# Side-chain swaps in a minibinder against an Enterococcus protein

The target is a 4'-phosphopantetheinyl transferase domain-containing protein from Enterococcus.

Target sequence: MLHQVINILKEQTGIETTEKDWGFESVTAEREELDPAIIQISKTELPSLVMTHLFVYVDQELGKDYVVYFLTDINSEHEFTRGLLIEGKLQWDLNGGSHD

Starting binder: MPEELYEEFKELLKEALGGGGYTSKEIRDEVVDIYEKLQEVASDEEIEEVLDRMEEIIEEEAKKLPGADNIWKKARIVAIFKNLIKGLKSALSN

The two are predicted to dock like this:
């Protein structure tokens, strides 16, 4: 999973990172708590509870934070979507594509 | 002196968790300012103890705000603070 995180950031921004650069948080969320401006998958395609995985990198030179997220089932390894936030704004999502 | 710094840190953390719209740079600058104040009055051993306590404060305050307006924002803020404290601890341990 961490290799995928490093690759996503590199592919979307060109920034290279290592494992030591990333912090990790997981939070169970109700689907109604998900921000529709960020989560591009329809809520009707989600169970009532989902697991959110956030990998955070803070670029000291630019003073920006980058979040790679994975939205998964709580009871299995099934992944609903993944994406990238820059400073809290959606940059790319697997289901929604790039926001150019 | 450290007690006042804990309260200053806790207030910064509460504002950020409460949707204050902080950038990671703004959080970094404030945390570094608190750290520099601490360096003026404390030994390296005392500083390490303060940083350990700050990590505990992050966990404590995060638990108080279940169901924040944006759960992603809460998790992002927690991760930013933890990353900064981790970096300061690393800098202290040459």
């Amino acid at each position: 999973m961490l290799h995928q995180v490093i690759n996503i950031l590199k592919e979307q921004t060109g920034i290279e990172t290592t494992e030591k650069d990333w912090g990790f948080e997981s939070v169970t969320a109700e689907r109604e708590e998900l921000d529709p401006a960020i989560i591009q998958i329809s809520k009707t395609e989600l169970p009532s509870l989902v697991m959110t995985h956030l990998f955070v990198y803070v670029d000291q030179e630019l003073g920006k934070d980058y979040v790679v997220y994975f939205l998964t089932d709580i009871n299995s390894e099934h992944e609903f979507t993944r994406g990238l936030l820059i400073e809290g704004k959606l940059q790319w999502d697997l289901n929604g594509g790039s926001h150019d | 002196m450290p007690e006042e710094l804990y309260e200053e840190f806790k207030e910064l953390l509460k504002e950020a968790l409460g949707g204050g719209g902080y950038t990671s740079k703004e959080i970094r600058d404030e945390v570094v300012d608190i750290y520099e104040k601490l360096q003026e009055v404390a030994s390296d051993e005392e500083i390490e103890e303060v940083l350990d306590r700050m990590e505990e404060i992050i966990e404590e305050e995060a638990k108080k705000l279940p169901g924040a307006d944006n759960i992603w924002k809460k998790a992002r803020i927690v991760a930013i603070f933890k990353n900064l404290i981790k970096g300061l601890k690393s800098a202290l341990s040459n």

All structures and effects on binding are computed by a model rather than measured.

## Step 1: G67A

Problem: What happens when G67, in a binder loop, gains a methyl group?

Solution: The variant scores about level with the starting design, which remains the template, the running best on which swaps are made. G67 only grazes target E33. The variant cannot be placed reliably on the target, so alanine's contacts are unknown.

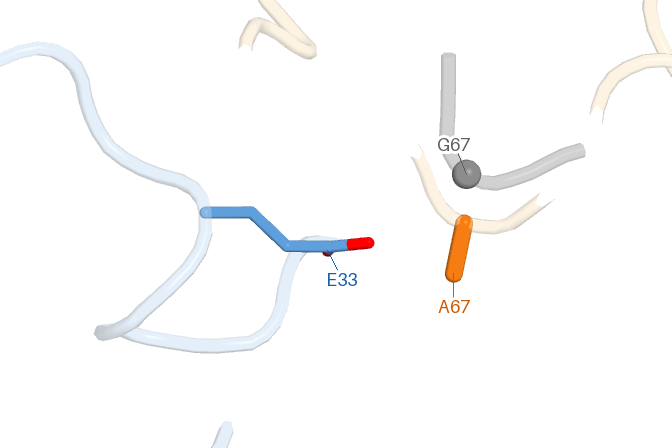
G67A beside target E33, with the old side chain in gray, the new in orange and target residues in blue. Dashes in these pictures mark polar contacts in a single prediction; the text goes by what most predictions agree on, which may be fewer bonds.

## Step 2: W72P/R76K/K82L

Problem: How does binder helix 4 respond to proline, lysine and leucine together?

Solution: These swaps are predicted to destabilize the complex and are dropped. In the template, W72 rests against target L34, I39, T52, L54 and Y69, while R76 and K82 form salt bridges with target D65 and E25, respectively. The new arrangement is uncertain. Proline removes a broad nonpolar ring and may distort the helix, but its effect is not isolated.

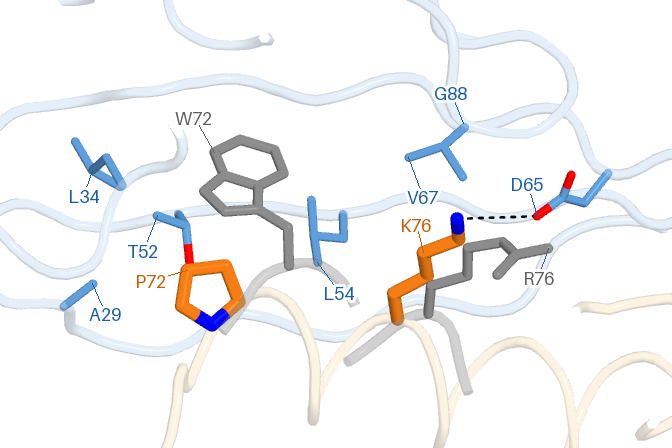
W72P/R76K with target L34, T52, L54 and D65.

## Step 3: S24D/W72F/R76N

Problem: What follows from aspartate in binder helix 2, plus phenylalanine and asparagine in helix 4?

Solution: The result scores below the template, which stays. Binder S24 hydrogen-bonds to target E87 and the backbone of G63 and D65, so aspartate could be repelled by this acidic patch. Phenylalanine also shrinks the ring at 72, and asparagine removes the charge at 76. Without a dependable pose, each is only a possible cause.

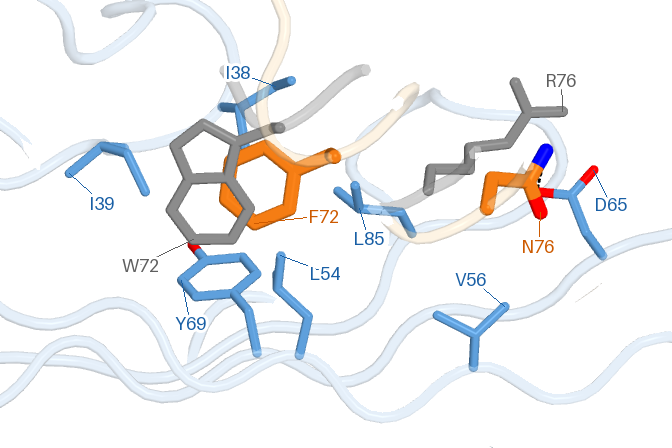
W72F/R76N with target I39, L54, D65 and Y69.

## Step 4: W72D/R76L/K82L

Problem: Suppose helix 4 trades its tryptophan for an acid and two basic residues for leucines. Which way does the prediction move?

Solution: It scores below the template and is set aside. The new contacts are unresolved, but leucines cannot keep the salt bridges to target D65 and E25, and aspartate probably suits the nonpolar surface around target L54 poorly.

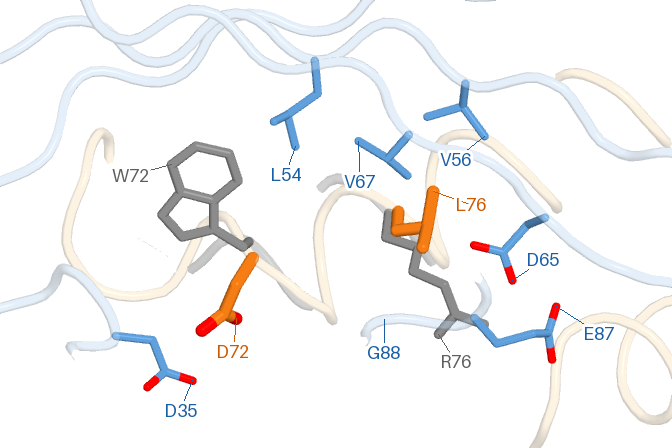
W72D/R76L laid onto the earlier design's pose, near target D35, L54 and D65.

## Step 5: K82N

Problem: What does a neutral amide do in place of helix 4's K82?

Solution: Predicted stability hardly changes, and the template keeps lysine. Asparagine cannot form the salt bridge to target E25, which suggests that this pairing is dispensable, although no reliable structure shows what replaces it.

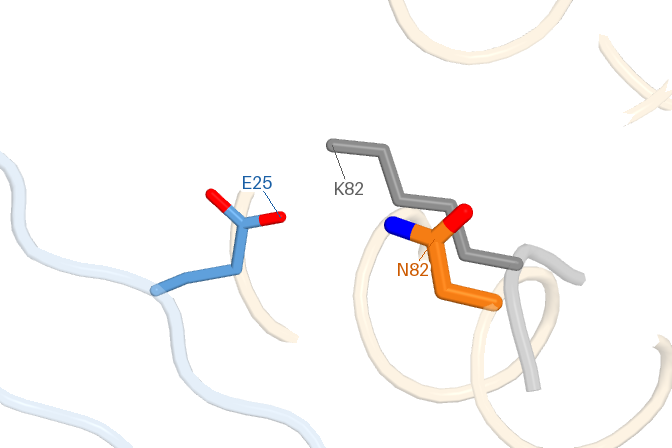
K82N next to target E25.

## Step 6: A79N

Problem: How does asparagine compare with alanine at position 79 of helix 4?

Solution: Asparagine is predicted to destabilize the complex, so it is not kept. Binder A79 sets its methyl group against target V56. The variant's placement is uncertain, but a larger, polar group may be hard to fit against that nonpolar side chain.

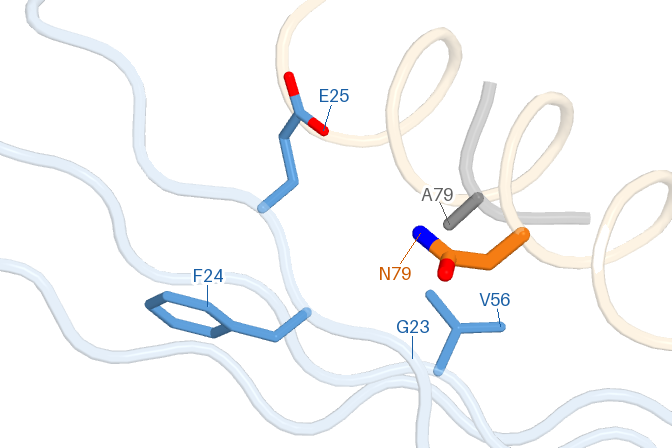
A79N with target G23, F24, E25 and V56.

## Step 7: R76E

Problem: What is the effect of reversing the charge at position 76 in helix 4?

Solution: Glutamate scores below arginine, which stays. Binder R76 lies against target V67 and forms a salt bridge with D65. Although the model cannot settle on a new pose, the likely cost is that attraction to D65 becomes repulsion.

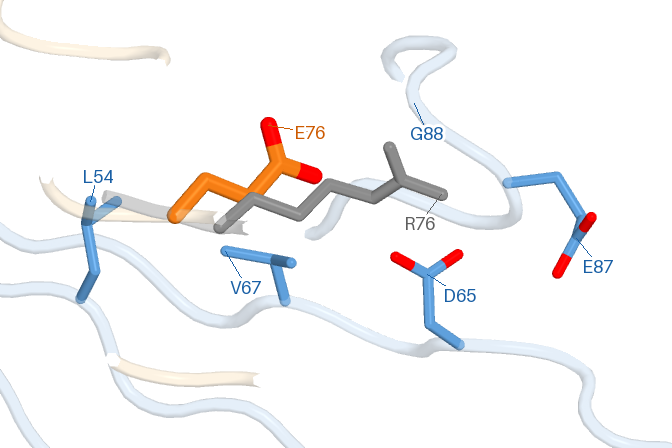
R76E with target D65, V67 and E87.

## Step 8: R28P/A75V/I80M

Problem: Helix 2 receives proline, and helix 4 valine and methionine. How does the binder fare?

Solution: It scores below the template and is discarded. Before the swaps, binder R28 hydrogen-bonds to target Q60, A75 meets target L54, and I80 meets target D65. Proline cannot make arginine's bond, and branched valine is less suited to a helix than alanine. With no trustworthy pose and three swaps at once, the cause stays open.

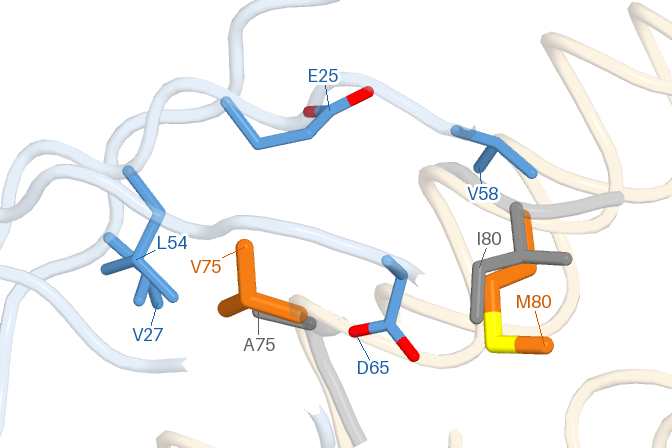
A75V/I80M with target L54, V58 and D65.

## Step 9: I80V

Problem: Does trimming one carbon from I80 in helix 4 matter?

Solution: The two designs score about alike, and isoleucine is retained. Valine still touches target D65 and also reaches V58, while binder S24 loses hydrogen bonds to target E87 and the D65 backbone. A smaller nonpolar residue seems tolerable here.

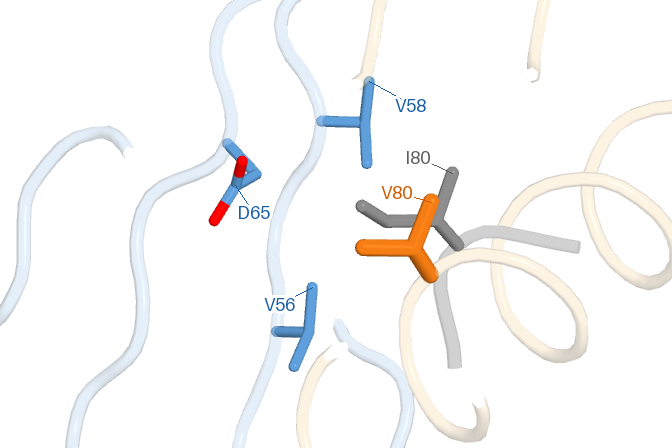
I80V with target V56, V58 and D65.

## Step 10: A79G

Problem: What happens when A79 in helix 4 loses its methyl group?

Solution: The swap is predicted to stabilize the complex, and this variant becomes the template. Glycine only brushes target E25 and V56, but binder N83 and K86 gain hydrogen bonds to the backbone of target V58 and K20, respectively. With these particular neighbors, removing the methyl may let that stretch of helix settle closer.

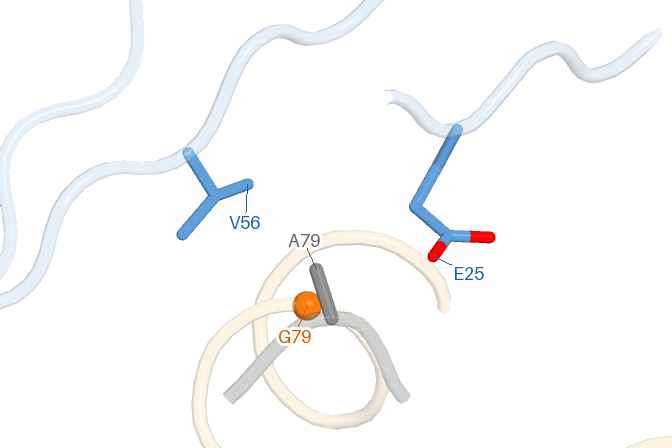
A79G with target E25 and V56.

## Step 11: V78A

Problem: Next door in helix 4, V78 shrinks to alanine. What is the outcome?

Solution: Alanine scores below the template, so valine remains. Either residue makes only glancing contact with target E25. Elsewhere, binder K25 loses its packing against target G63, and binder E59 comes near the like-charged target E25. These small changes do not clearly explain the result.

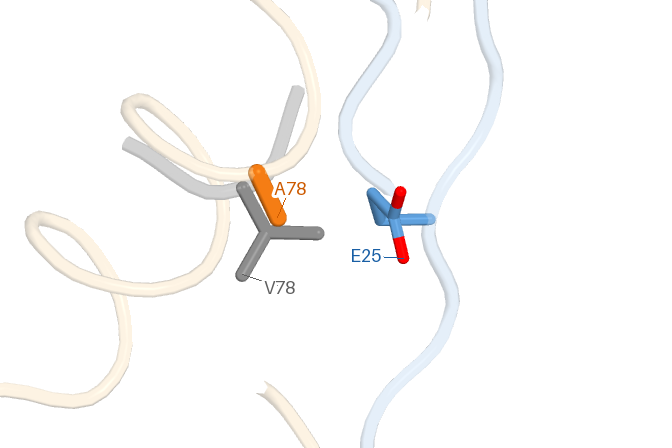
V78A beside target E25.

## Step 12: I57Y/R76L/G79A

Problem: How does tyrosine in helix 3 combine with leucine and a restored alanine in helix 4?

Solution: Together they are predicted to destabilize the complex, and the template stands. Neither residue at 57 has a lasting contact with the target, and A79 regains target V56. L76 keeps target V67 but gives up the D65 salt bridge and contact with E87 and G88. That loss is a plausible cause given R76E, though this step does not isolate it.

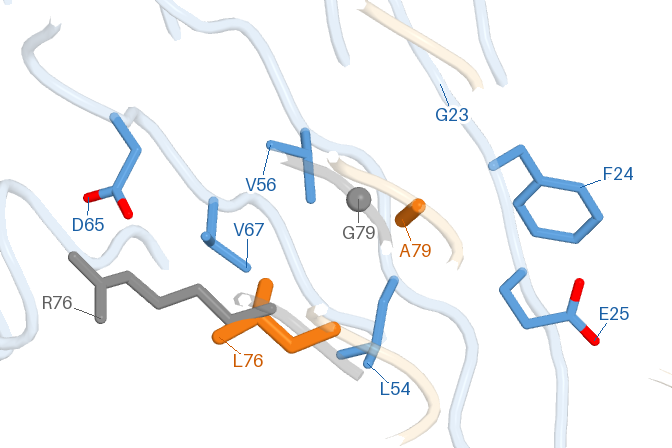
R76L/G79A with target V56, D65 and V67.

## Step 13: W72Y/I77T/N83S

Problem: What do three hydroxyl-bearing residues do in helix 4?

Solution: This design scores above the template and replaces it. Y72 leans on target I38 and L54, a smaller patch than tryptophan covers. S83, like asparagine, touches target V58 and hydrogen-bonds to the backbone of D21 and V58. Position 77 has no persistent target contact before or after. The contacts offer no clear reason for the gain, and no single swap can claim it.

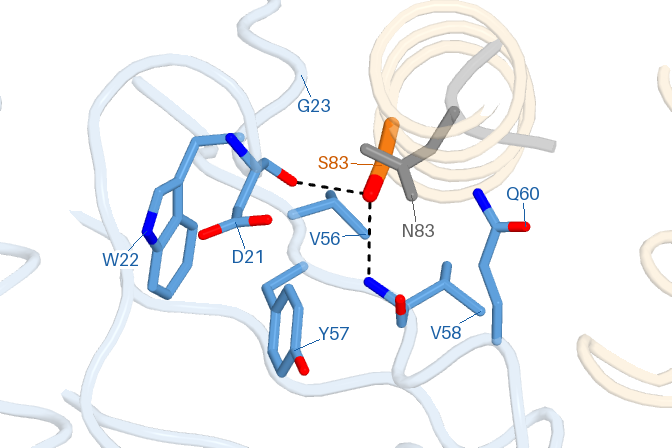
N83S with target D21, W22 and V58.

## Step 14: S83F

Problem: How does phenylalanine perform in place of S83 in helix 4?

Solution: It scores far below serine, which is kept. Binder S83 sits close enough to hydrogen-bond with the backbone of target D21 and V58. A phenyl ring cannot make those bonds and is probably too bulky for the space, although the variant yields no dependable structure.

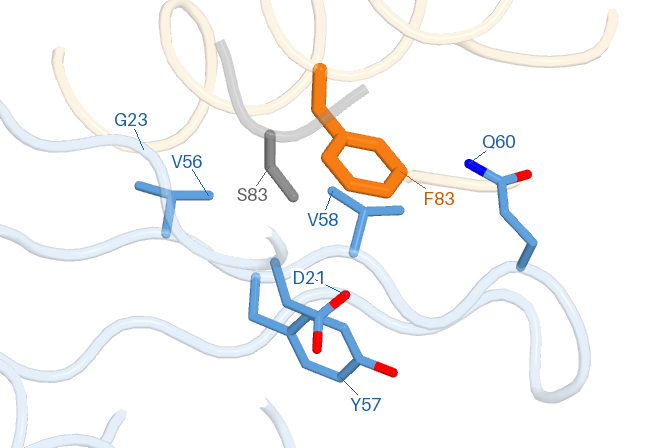
S83F with target D21, Y57 and V58.

## Step 15: I71E/V78H/S83L

Problem: Two nonpolar positions in helix 4 turn polar, and a polar one turns nonpolar. What results?

Solution: The set is predicted to destabilize the complex greatly and is rejected. In the template, I71 contacts target V27 and V78 contacts target E25. Their replacements cannot be located with confidence. Glutamate may put charge against a nonpolar surface, and leucine, like phenylalanine, lacks the hydroxyl that S83 offers the target backbone.

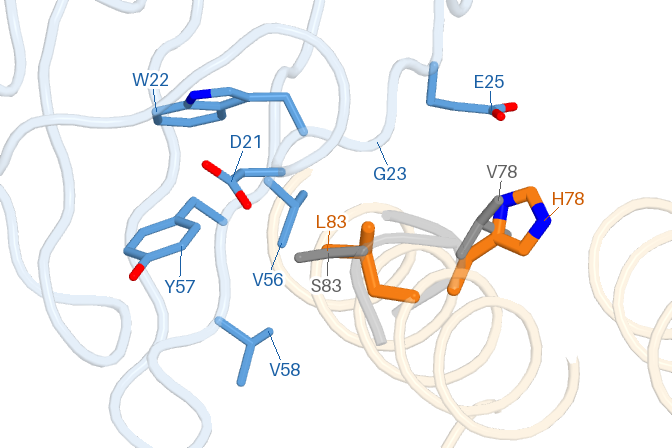
S83L/V78H with target D21, E25 and V58.

## Step 16: Y72L/V78A/I80P

Problem: Where do leucine, alanine and proline in helix 4 leave the design?

Solution: It scores below the template, and none of the swaps carries forward. L72 keeps target I38 but exchanges L54 for L85, A78 loses target E25, and P80 touches target V56 and V58 instead of V58 and D65. Binder S24 also loses hydrogen bonds to target G63 and E87. Proline may strain the helix, and V78A is unfavorable alone in step 11, so the cost could be shared.

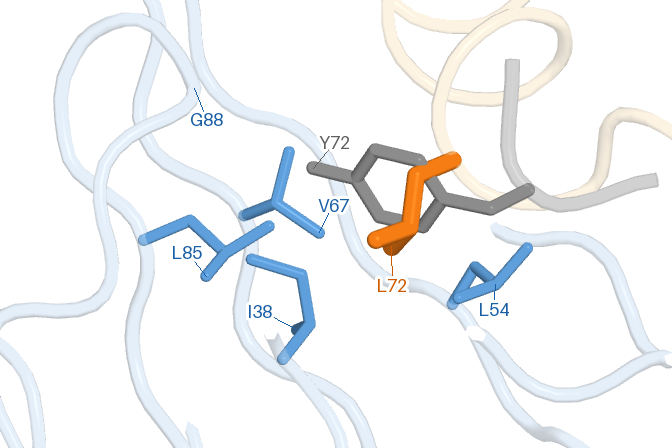
Y72L with target I38, L54 and L85.

## Step 17: L84K/K86E/S90A

Problem: Toward the end of helix 4, one charge is added, another is reversed and a serine becomes alanine. What is predicted?

Solution: The variant scores far below the template, which is retained. Binder L84 nestles against target V58 and Q60, whereas K84 merely skims Q60. Binder K86 lies along target K20 and W22 and hydrogen-bonds to the backbone of E19 and W22, but E86 holds none of these contacts. Position 90 loses a faint touch on target K20, and the binder shifts. One possible cause is that glutamate cannot donate hydrogen bonds to backbone carbonyls as lysine does.

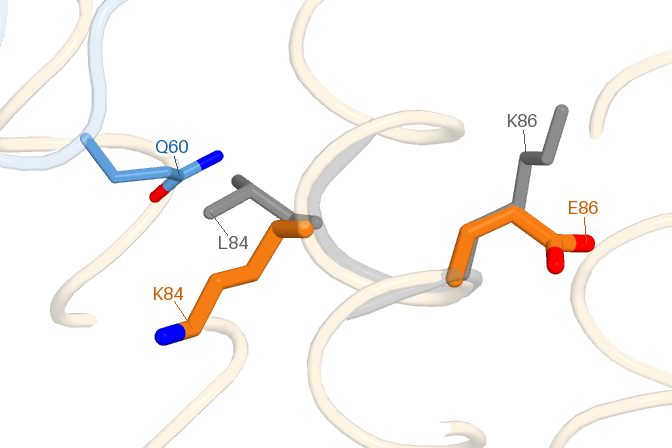
K86E/L84K near target Q60, with the old binder laid onto the new pose.

## Step 18: G79A

Problem: What does returning the methyl group to position 79 of helix 4 do in the current template?

Solution: It is predicted to stabilize the complex greatly, giving a new template. Glycine scarcely reaches target G23 and V56, while alanine sits against V56. Binder Y72 gains contact with target E33 and D35, including a hydrogen bond to D35, although binder S24 loses its bonds to target G63 and E87.

Alanine fills more space and favors a helix, yet glycine scores above it in step 10. The two backgrounds differ only by W72Y/I77T/N83S, so the preference appears to depend on those swaps. Perhaps the shorter S83 lets the helix reach the target backbone with the methyl in place.

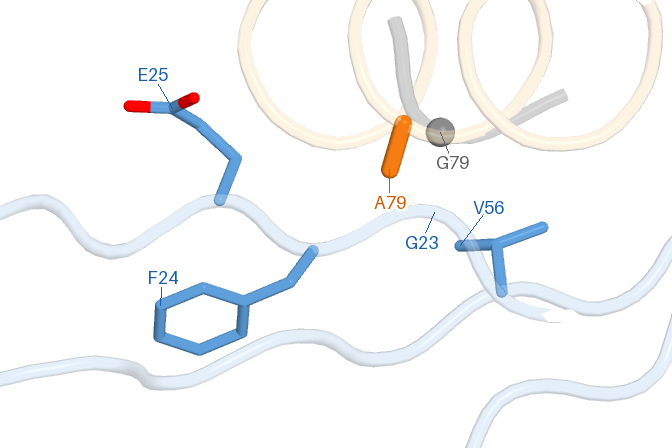
G79A with target G23, F24, E25 and V56.

## The final design and what the target wants

The step 18 design is the best overall. It differs from the start by W72Y/I77T/N83S, scores far above it and has a confidently predicted interface.

Final binder: MPEELYEEFKELLKEALGGGGYTSKEIRDEVVDIYEKLQEVASDEEIEEVLDRMEEIIEEEAKKLPGADNIYKKARTVAIFKSLIKGLKSALSN

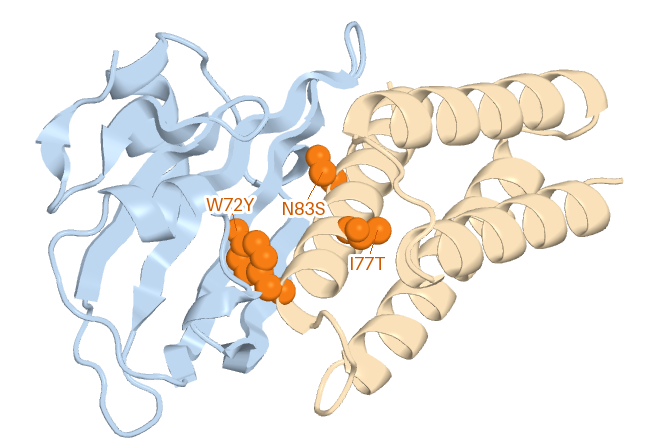
The final complex, with the target in pale blue, the binder in pale orange and side chains that differ from the start as orange spheres.

The predictions favor an interface carried by binder helix 4, supported from helix 2 by S24 and R28, which hydrogen-bond to target D65 and Q60. Nonpolar I71 and A75 cover target V27, V78 lies against target E25, and I80 and L84 cover target V58. At 72, the favored designs have a large aromatic ring against target L54, with tyrosine also able to bond to D35, though this position is never changed alone.

The predictions also favor arginine at 76 for target D35 and D65, a tiny residue at 79 over target V56 (alanine in the final setting), and a small polar residue at 83 and lysine at 86 to bond with the target backbone. Positions 67, 80 and 82 tolerate the modest single swaps tried.

They disfavor an acid at 76, asparagine at 79, alanine at 78 and nonpolar bulk at 83. On the weaker evidence of combined swaps, they also disfavor prolines in the contacting helices, charges at 71, 72 or 84, and an acid at 86.